# Side-chain substitutions in a nanobody designed against ABC-three component system middle component 6

The target is ABC-three component system middle component 6 from Staphylococcaceae.

Target sequence: MLIIDENSKPIDTIYYTAGCIMQCLKKESSESDEIYNTIRRNFNENLDFSTYLLALNFLFLIDKVMVDEKGILKCI

Starting nanobody, numbered sequentially: QVQLVESGGGLVRTGGSLRLSCAASGSIFELYIFKWYRQAPGLQREWIATIYPLGEIYYASSVEGRFTGSRENEETVYLYLNNLEPEDTAVYYCEVFVIESPEVYWGQGTQVTVSS

Modelled complex:
Amino acid sequence: MLIIDENSKPIDTIYYTAGCIMQCLKKESSESDEIYNTIRRNFNENLDFSTYLLALNFLFLIDKVMVDEKGILKCI
Amino acid sequence: QVQLVESGGGLVRTGGSLRLSCAASGSIFELYIFKWYRQAPGLQREWIATIYPLGEIYYASSVEGRFTGSRENEETVYLYLNNLEPEDTAVYYCEVFVIESPEVYWGQGTQVTVSS
């Protein structure tokens, strides 16, 4: 679990969530909705879907994740 | 495992400048958030600046305008200390958060001493 710094900013949640997505995908490739649910269950029960999507889009932008032909998210 | 190497501290006169550096070594392609802190004797550790992976930088109000952060590459950041005052005397620490781990690492600090 990430310890929030006293000077944390809203953008920190996006980067932390990106790390959580990577952690999940390193263990098991999965559909987007399942990853979101796993993160809420294990890391941040208050994570809204828009923040999750921003984190996921960030990972796509920097080529850390991909989607296969079956719609499964994977680490590159 | 990430190792941090801080450097650039030293003795400087009031009004002088220094460049601190922090280099993280570990996996070649890691996502790092760097933070700078300082701690003067008898005081609590004070946050100075945060440098994000895409180059966004935020500063504590106490140093904004005098200190400038920069990111040389994914693994190395600088902190430029300008117009130094005796109150800036402290040990300056680098912290790195490795997003993909996720883990936090600290350096041992570099002493900055500003003489009158």
């Amino acid at each position: 679990m990430l310890i929030i710094d006293e000077n944390s900013k809203p953008i920190d949640t996006i980067y932390y969530t990106a790390g959580c997505i990577m952690q999940c995908l390193k263990k098991e490739s999965s559909e987007s909705d399942e990853i979101y649910n796993t993160i809420r269950r294990n890391f941040n029960e208050n994570l809204d879907f828009s923040t999750y999507l921003l984190a996921l889009n960030f990972l796509f932008l920097i080529d850390k994740v991909m989607v296969d032909e079956k719609g499964i998210l994977k680490c590159i | 495992q990430v190792q941090l190497v801080e450097s650039g501290g030293g003795l400087v006169r009031t009004g002088g400048s220094l460049r601190l550096s922090c280099a993280a070594s570990g996996s070649i392609f890691e996502l790092y958030i760097f933070k700078w802190y300082r701690q003067a004797p008898g005081l609590q550790r004070e946050w100075i600046a945060t440098i994000y992976p895409l180059g966004e930088i935020y500063y504590a109000s106490s140093v904004e305008g005098r200190f400038t952060g920069s990111r040389e590459n994914e693994e190395t950041v600088y902190l430029y200390l300008n117009n130094l005052e005796p109150e800036d005397t402290a040990v300056y620490y680098c912290e790195v958060f490795v997003i993909e781990s996720p883990e936090v690492y600290w350096g041992q600090g570099t002493q900055v001493t500003v003489s009158s």

All structures and substitution effects described here come from computational prediction rather than measurement.

## CDR1 and CDR3 at the target's helical face

Variant 1. According to the prediction, Ile33Phe in CDR1 makes the binder worse at holding the target. Neither design can be placed reliably on the target, so no contact explains the difference. The starting sequence remains the template, the best design so far, from which each variant is made.

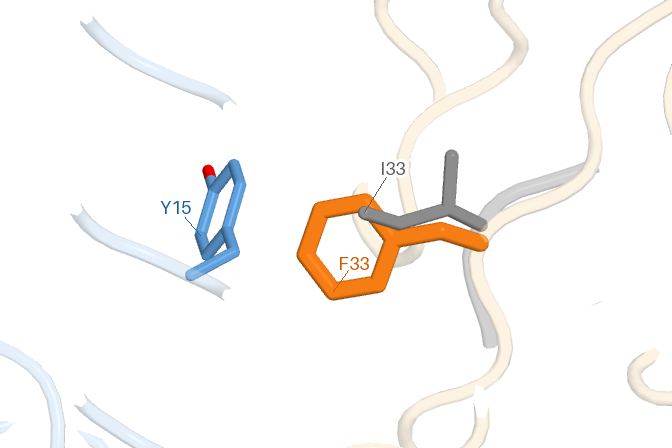
Ile33Phe near target Tyr15, with the old side chain gray, the new one orange and the target blue. Only one of the repeated predictions is pictured each time, with dashes for its possible hydrogen bonds; a bond that most other predictions lack is treated as absent in the text.

Variant 2. Carrying Ile99Val and Pro102Ile in CDR3, the binder is greatly improved in predicted binding. It now has a defined pose, with Val99 against target Tyr15 and Ile102 across target Tyr16, Gly19, Cys20 and Gln23. Glycine leaves a hollow on a helix surface, which isoleucine plausibly fills, although this comparison cannot divide the credit. Both substitutions enter the template.

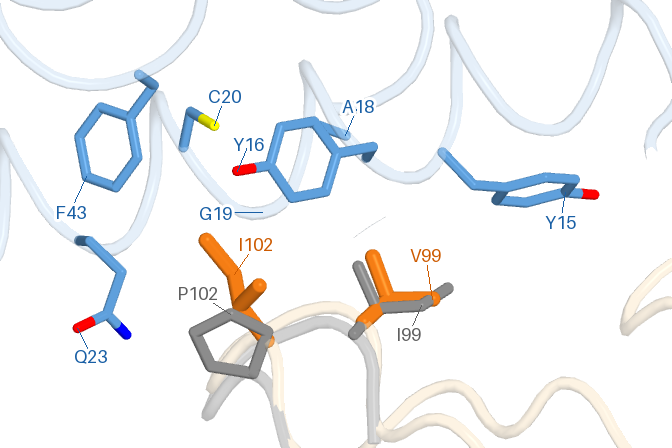
Ile99Val and Pro102Ile with target Tyr15, Tyr16, Gly19, Cys20 and Gln23.

Variant 3. With Ile33Phe in the new template, the modelled complex seems much more loosely bound. Ile33 rests on target Tyr15, whereas Phe33 meets target Asp12, a poor partner for a nonpolar ring. Binder Val99 moves from target Tyr15 to Ala18, and binder Leu54 settles on target Phe58, suggesting that the added bulk disturbs neighboring packing.

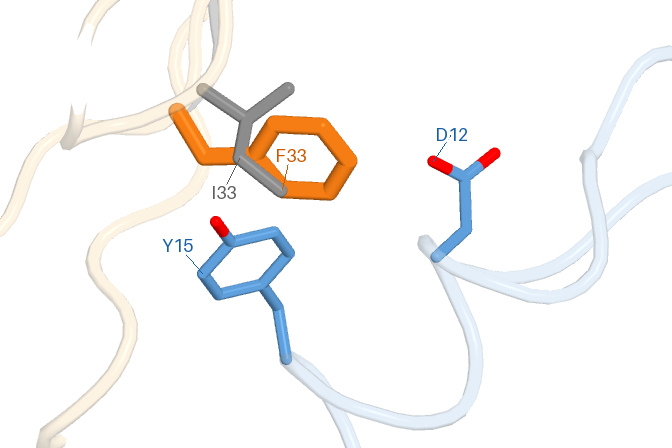
Ile33Phe with target Asp12 and Tyr15.

## The CDR2 and CDR3 contacts

Variant 4. After Leu54Pro in CDR2 and Phe97Leu in CDR3, the binder is predicted to hold the target far more loosely than the template does. Leu54 only grazes target Tyr15 and Phe58, and Phe97 only grazes target Tyr16, yet the variant has no reliable pose. Such light contacts hardly explain the loss; either substitution might instead alter loop shape.

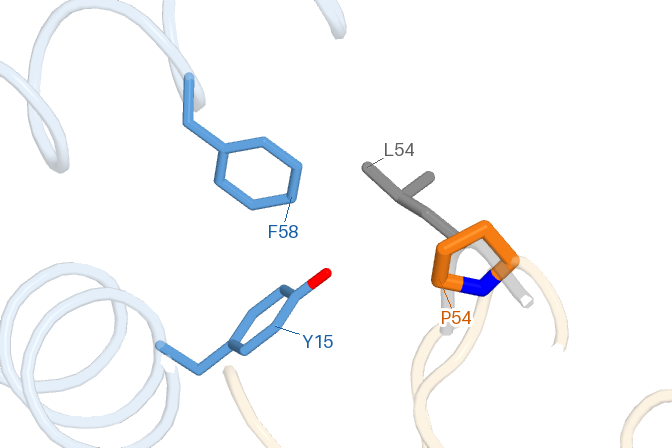
Leu54Pro with target Tyr15 and Phe58.

Variant 5. Once Tyr52Phe and Ile102Pro are introduced, the binder is expected to bind much more loosely. In the template, Tyr52 of CDR2 lies against target Ile11, Asp12 and Tyr15 and hydrogen-bonds to that aspartate. Phenylalanine lacks the hydroxyl for this bond, while proline removes the isoleucine covering target Gly19. Either loss could explain why the binder no longer docks convincingly.

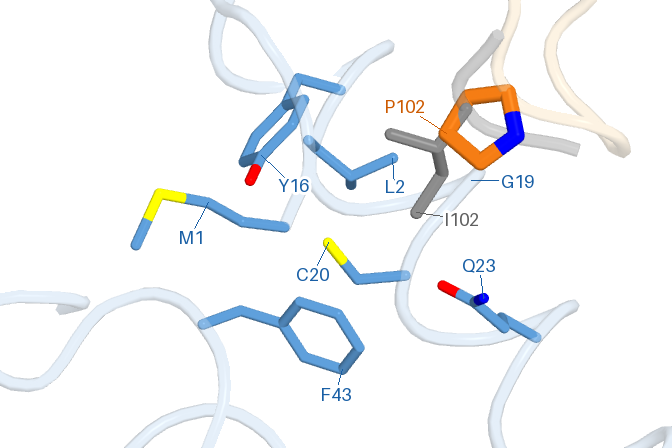
Ile102Pro with target Tyr16, Gly19, Cys20 and Gln23.

Variant 6. The binder with Glu56Asp and Glu100Lys should, by prediction, bind far less avidly than the template. Glu56 in CDR2 merely brushes target Ile11, but Glu100 in CDR3 lies on target Met22, makes a backbone hydrogen bond with target Gln23 and forms a salt bridge with target Lys64. A lysine here could repel that partner, though the variant's placement is too uncertain to show this.

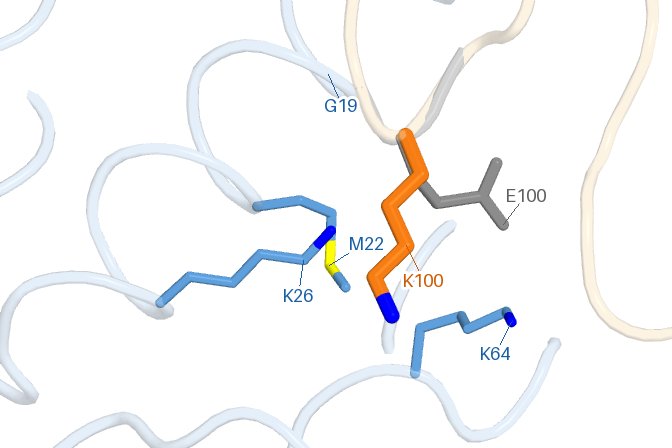
Glu100Lys laid onto the template's pose, with target Met22, Lys26 and Lys64.

Variant 7. According to the prediction, Val99Ile and Ile102Val make the binder worse at holding the target. Ile99 reaches target Ala18 as well as Tyr15, and binder Glu100 gains a salt bridge with target Lys26. However, the shorter Val102 keeps only target Tyr16 and Gly19, giving up Cys20 and Gln23. The reduced coverage may outweigh the gains.

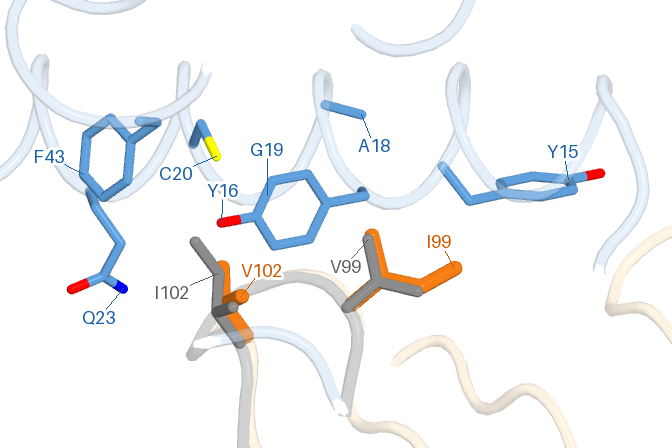
Val99Ile and Ile102Val with target Tyr15, Tyr16, Ala18, Gly19, Cys20 and Gln23.

## The interface rim and the adjoining CDR3 residues

Variant 8. Carrying Phe29Arg and Phe97Pro, the binder is severely impaired in computed binding relative to the template. It takes a different pose, in which CDR1 residue 29 exchanges a backbone hydrogen bond with target Lys64 for glancing contact with target Tyr16 and Phe43. Pro97 has no consistent partner. Proline may distort the base of CDR3, but its effect cannot be separated from the arginine's.

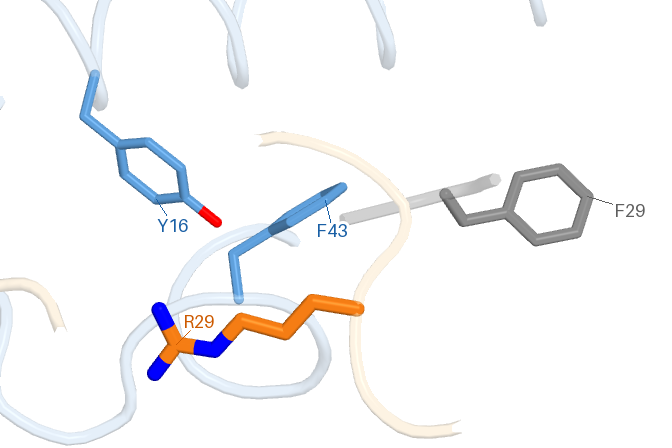
Phe29Arg with target Tyr16 and Phe43, the old binder laid onto the new pose.

Variant 9. With Tyr58Asp and Ile102Met, the modelled complex seems far more loosely bound. The first removes the CDR2 ring that lies along target Lys9, and the second replaces the branched side chain over target Gly19 with a flexible one. Both could weaken packing, but there is no dependable pose to examine.

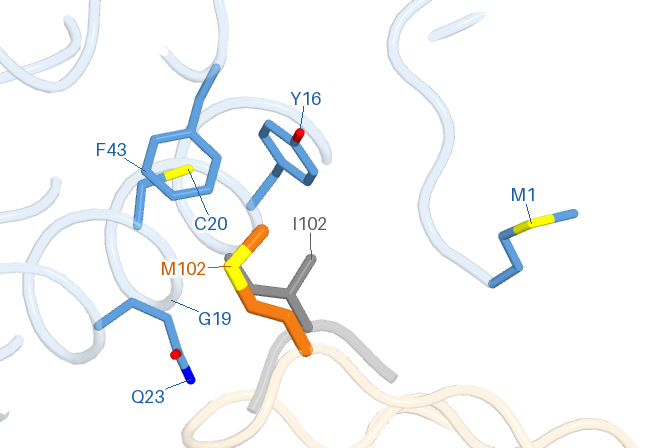
Ile102Met with target Tyr16, Gly19, Cys20, Gln23 and Phe43.

Variant 10. After Phe29Tyr and Pro53Ile, the binder is predicted to hold on about as tightly as the template does. Ile53 in CDR2 keeps the proline's contact with target Tyr15 and adds target Phe58. Tyr29 loses the backbone bond to target Lys64 and only skims target Lys26, while binder Glu30 and Leu31 engage Lys64 instead. Leu31 leaves target Phe58, and binder Val99 trades target Tyr15 for Ala18. These exchanges appear to cancel, and the template is unchanged.

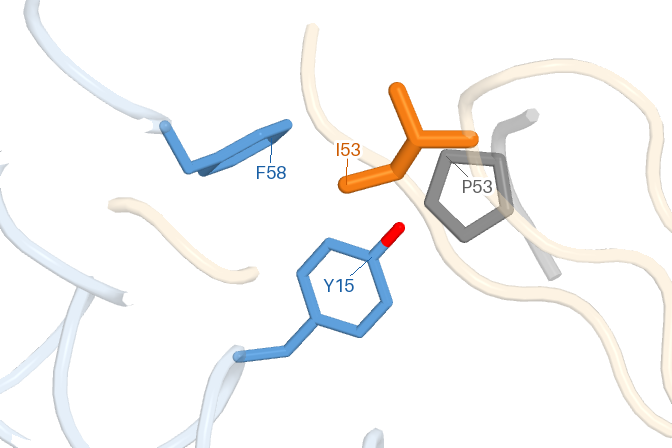
Pro53Ile with target Tyr15 and Phe58.

Variant 11. Once Ser101Leu is introduced in CDR3, the binder is expected to bind more tightly. Serine and leucine both make only marginal contact with target Gln23, so the benefit is probably indirect, perhaps through the seating of the loop. Binder Val99 adds target Ala18, and binder Ile102 adds target Phe43. At target Lys64, a salt bridge from binder Glu30 replaces the backbone bond from binder Phe29. Leu101 enters the template.

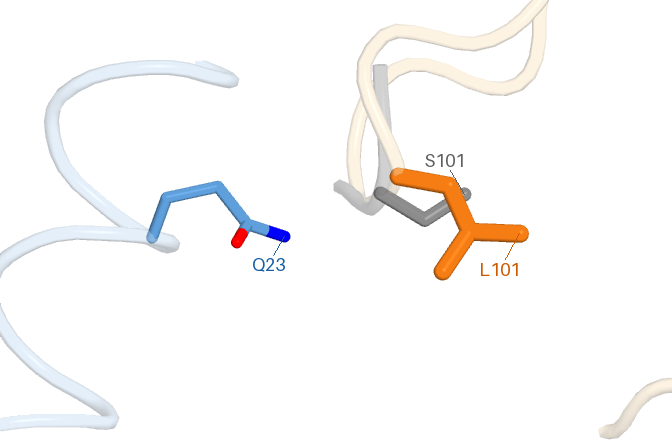
Ser101Leu with target Gln23.

## Contacts around target Tyr15 and Met22

Variant 12. The binder with Ile33Phe and Glu100Met should, by prediction, bind far less avidly than the template. The substitutions alter the residues resting on target Tyr15 and Met22, respectively, and no trustworthy pose remains. Phe33 is already unfavorable alone, so this result says little about the methionine.

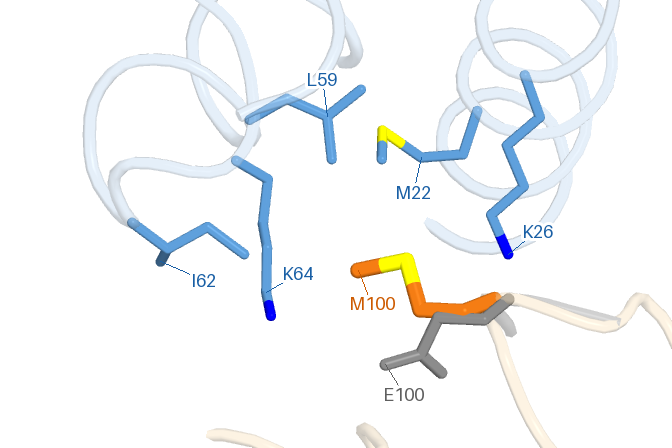
Glu100Met with target Met22, Lys26, Leu59, Ile62 and Lys64.

Variant 13. According to the prediction, Ile33Phe alone makes the Leu101 template much worse at holding the target. Phe33 retains target Tyr15 this time but again presses on target Asp12. Its poor showing in three backgrounds suggests that the space suits a compact aliphatic side chain better than a ring.

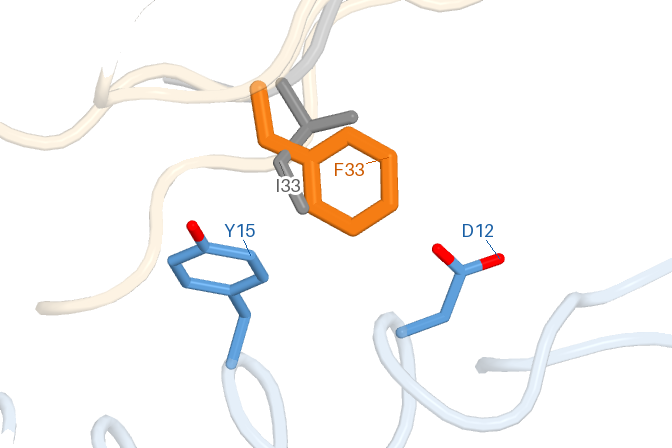
Ile33Phe beside target Asp12 and Tyr15.

Variant 14. Carrying Tyr58Glu and Glu100Met, the binder is greatly impaired in predicted binding. Glu58 stays against target Lys9 and adds a salt bridge to it. Met100 preserves the contacts with target Met22 and Gln23 and also reaches target Leu59 and Lys64. Elsewhere, binder Glu30, Leu31 and Val99 lose target Lys64, Ile62 and Ala18, respectively. An exposed salt bridge often contributes little because water competes for both charges, and this one may not replace aromatic packing.

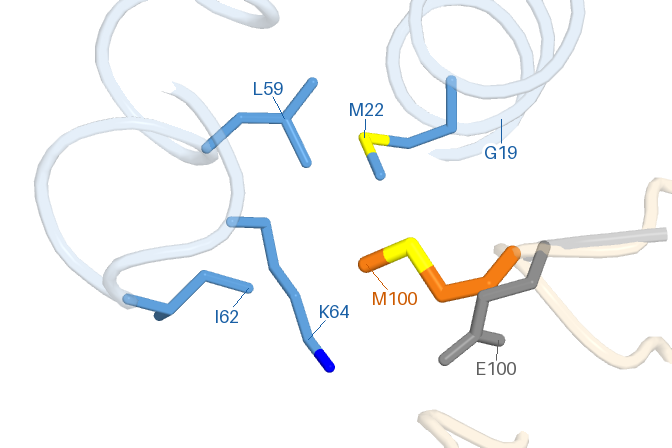
Glu100Met with target Gly19, Met22, Leu59, Ile62 and Lys64.

Variant 15. With Tyr52Thr, the modelled complex seems more loosely bound. Threonine keeps target Tyr15 but loses target Ile11 and Asp12, including the hydrogen bond, presumably because it is too short. The pose shifts, and binder Lys35 pairs with target Asp12, binder Pro53 meets target Phe58, and binder Leu31 moves from that ring to target Lys64. Binder Tyr58 and Val99 separate from target Lys9 and Tyr15, respectively, so Tyr52 appears to help orient the whole binder.

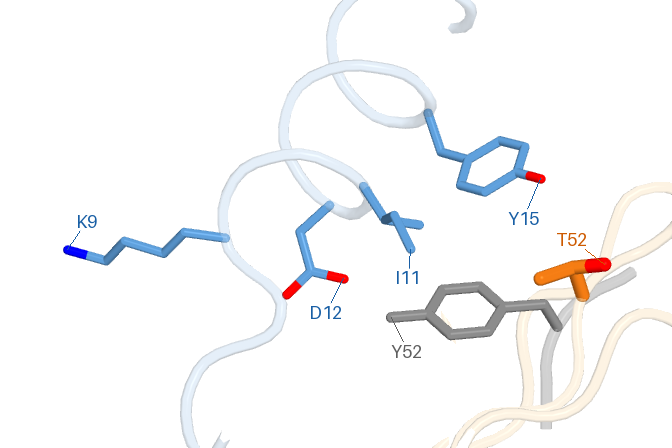
Tyr52Thr with target Lys9, Ile11, Asp12 and Tyr15.

Variant 16. After Leu31Val and Glu100Met, the binder is predicted to hold on far more loosely than the template does. Leu31 in CDR1 normally covers the hydrophobic target residues Phe58 and Ile62, which the shorter valine may fail to span. The side chain on target Met22 changes too, and the pose is too poorly defined to separate the effects.

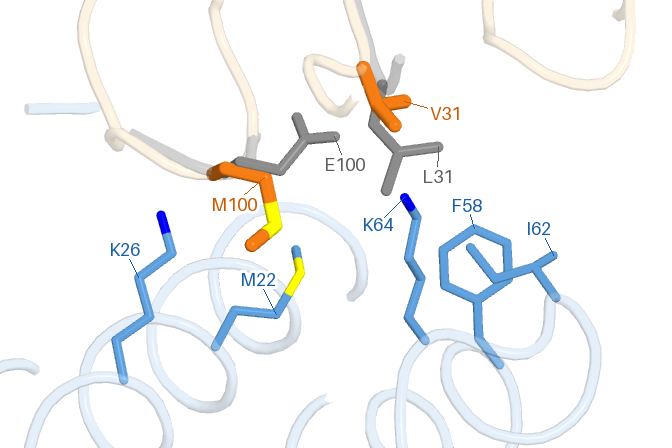
Leu31Val and Glu100Met laid onto the template's pose, with target Met22, Phe58, Ile62 and Lys64.

## CDR3 beside target Gln23

Variant 17. Once Glu100Met is introduced alone, the binder is expected to bind more loosely. Methionine keeps target Met22 and Gln23 and adds target Leu59 and Lys64, but binder Glu30 loses its salt bridge to that lysine and binder Val99 leaves target Ala18. An acidic residue probably suits this lysine-flanked site better. The penalty is smaller than in variants 14 and 16, implying that Tyr58Glu and Leu31Val each add a cost, at least alongside Met100.

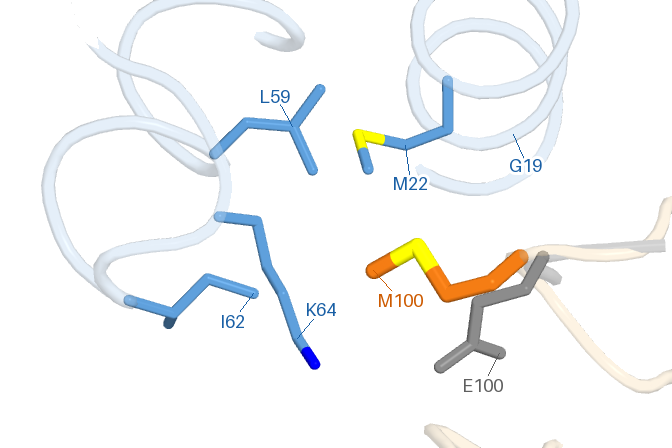
Glu100Met beside target Met22, Leu59, Ile62 and Lys64.

Variant 18. The binder with Val99Ile and Leu101Ser should, by prediction, bind less avidly than the template. Both positions keep their target partners, but binder Ile102 loses target Phe43, and at target Lys64 packing by binder Leu31 replaces the Glu30 salt bridge. This undoes gains seen with Ser101Leu, so the serine may suffice to explain the decline. The variant differs from the starting design only by Pro102Ile yet has a defined pose, which supports an anchoring role for Ile102.

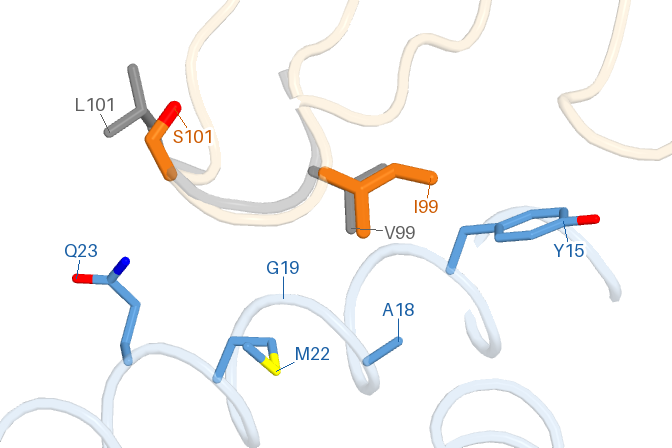
Val99Ile and Leu101Ser with target Tyr15, Ala18 and Gln23.

Variant 19. According to the prediction, Leu101Tyr makes the binder worse at holding the target. Like leucine, tyrosine only brushes target Gln23, and it adds a faint contact with target Lys26. These contacts do not explain why leucine outperforms both a smaller and a larger residue.

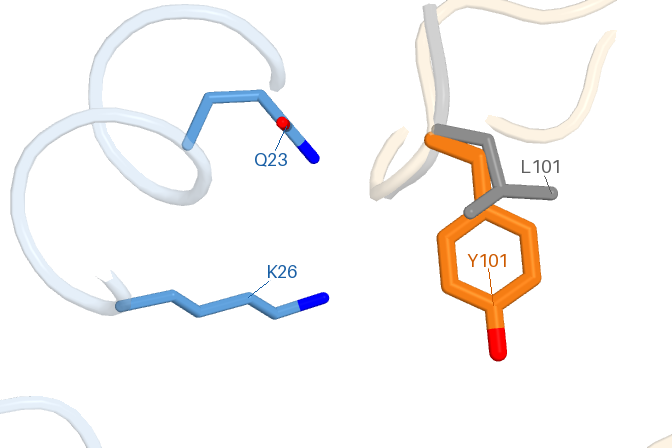
Leu101Tyr with target Gln23 and Lys26.

## The whole interface

The best design is variant 11, which carries Ile99Val, Ser101Leu and Pro102Ile. Its predicted binding is far better than that of the starting design, although the interface is modelled with only moderate confidence.

Final sequence: QVQLVESGGGLVRTGGSLRLSCAASGSIFELYIFKWYRQAPGLQREWIATIYPLGEIYYASSVEGRFTGSRENEETVYLYLNNLEPEDTAVYYCEVFVVELIEVYWGQGTQVTVSS

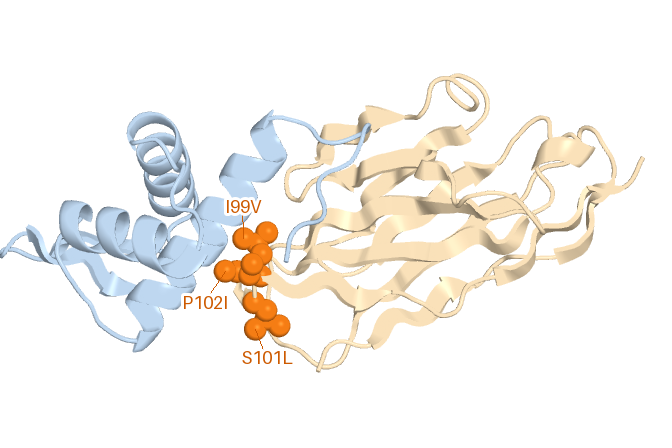
The final complex, with the target pale blue, the binder pale orange and side chains that differ from the start as orange spheres.

The predictions favor a binder that covers the target's helical face with closely fitted nonpolar side chains. In CDR3, they favor isoleucine at 102, spanning target Tyr16, Gly19, Cys20, Gln23 and Phe43, and leucine at 101, which seems to act indirectly. Valine at 99 fits against target Tyr15 and Ala18, though its advantage over isoleucine is not established. In CDR1, they favor isoleucine at 33 on target Tyr15 and leucine at 31 on target Phe58 and Ile62.

Around this core, the preferred binder has a tyrosine at 52 that reaches and hydrogen-bonds to target Asp12, another at 58 along target Lys9, and glutamate at 100 on target Met22, with binder Glu30 paired to target Lys64. The predictions disfavor phenylalanine at 33, threonine at 52, methionine at 100, and serine or tyrosine at 101. On evidence from paired substitutions, they also argue against shortening residue 31, replacing Ile102, and placing an acid at 58, lysine at 100 or proline at 54 or 97. Added contacts do not reliably improve predicted binding when they displace existing ones.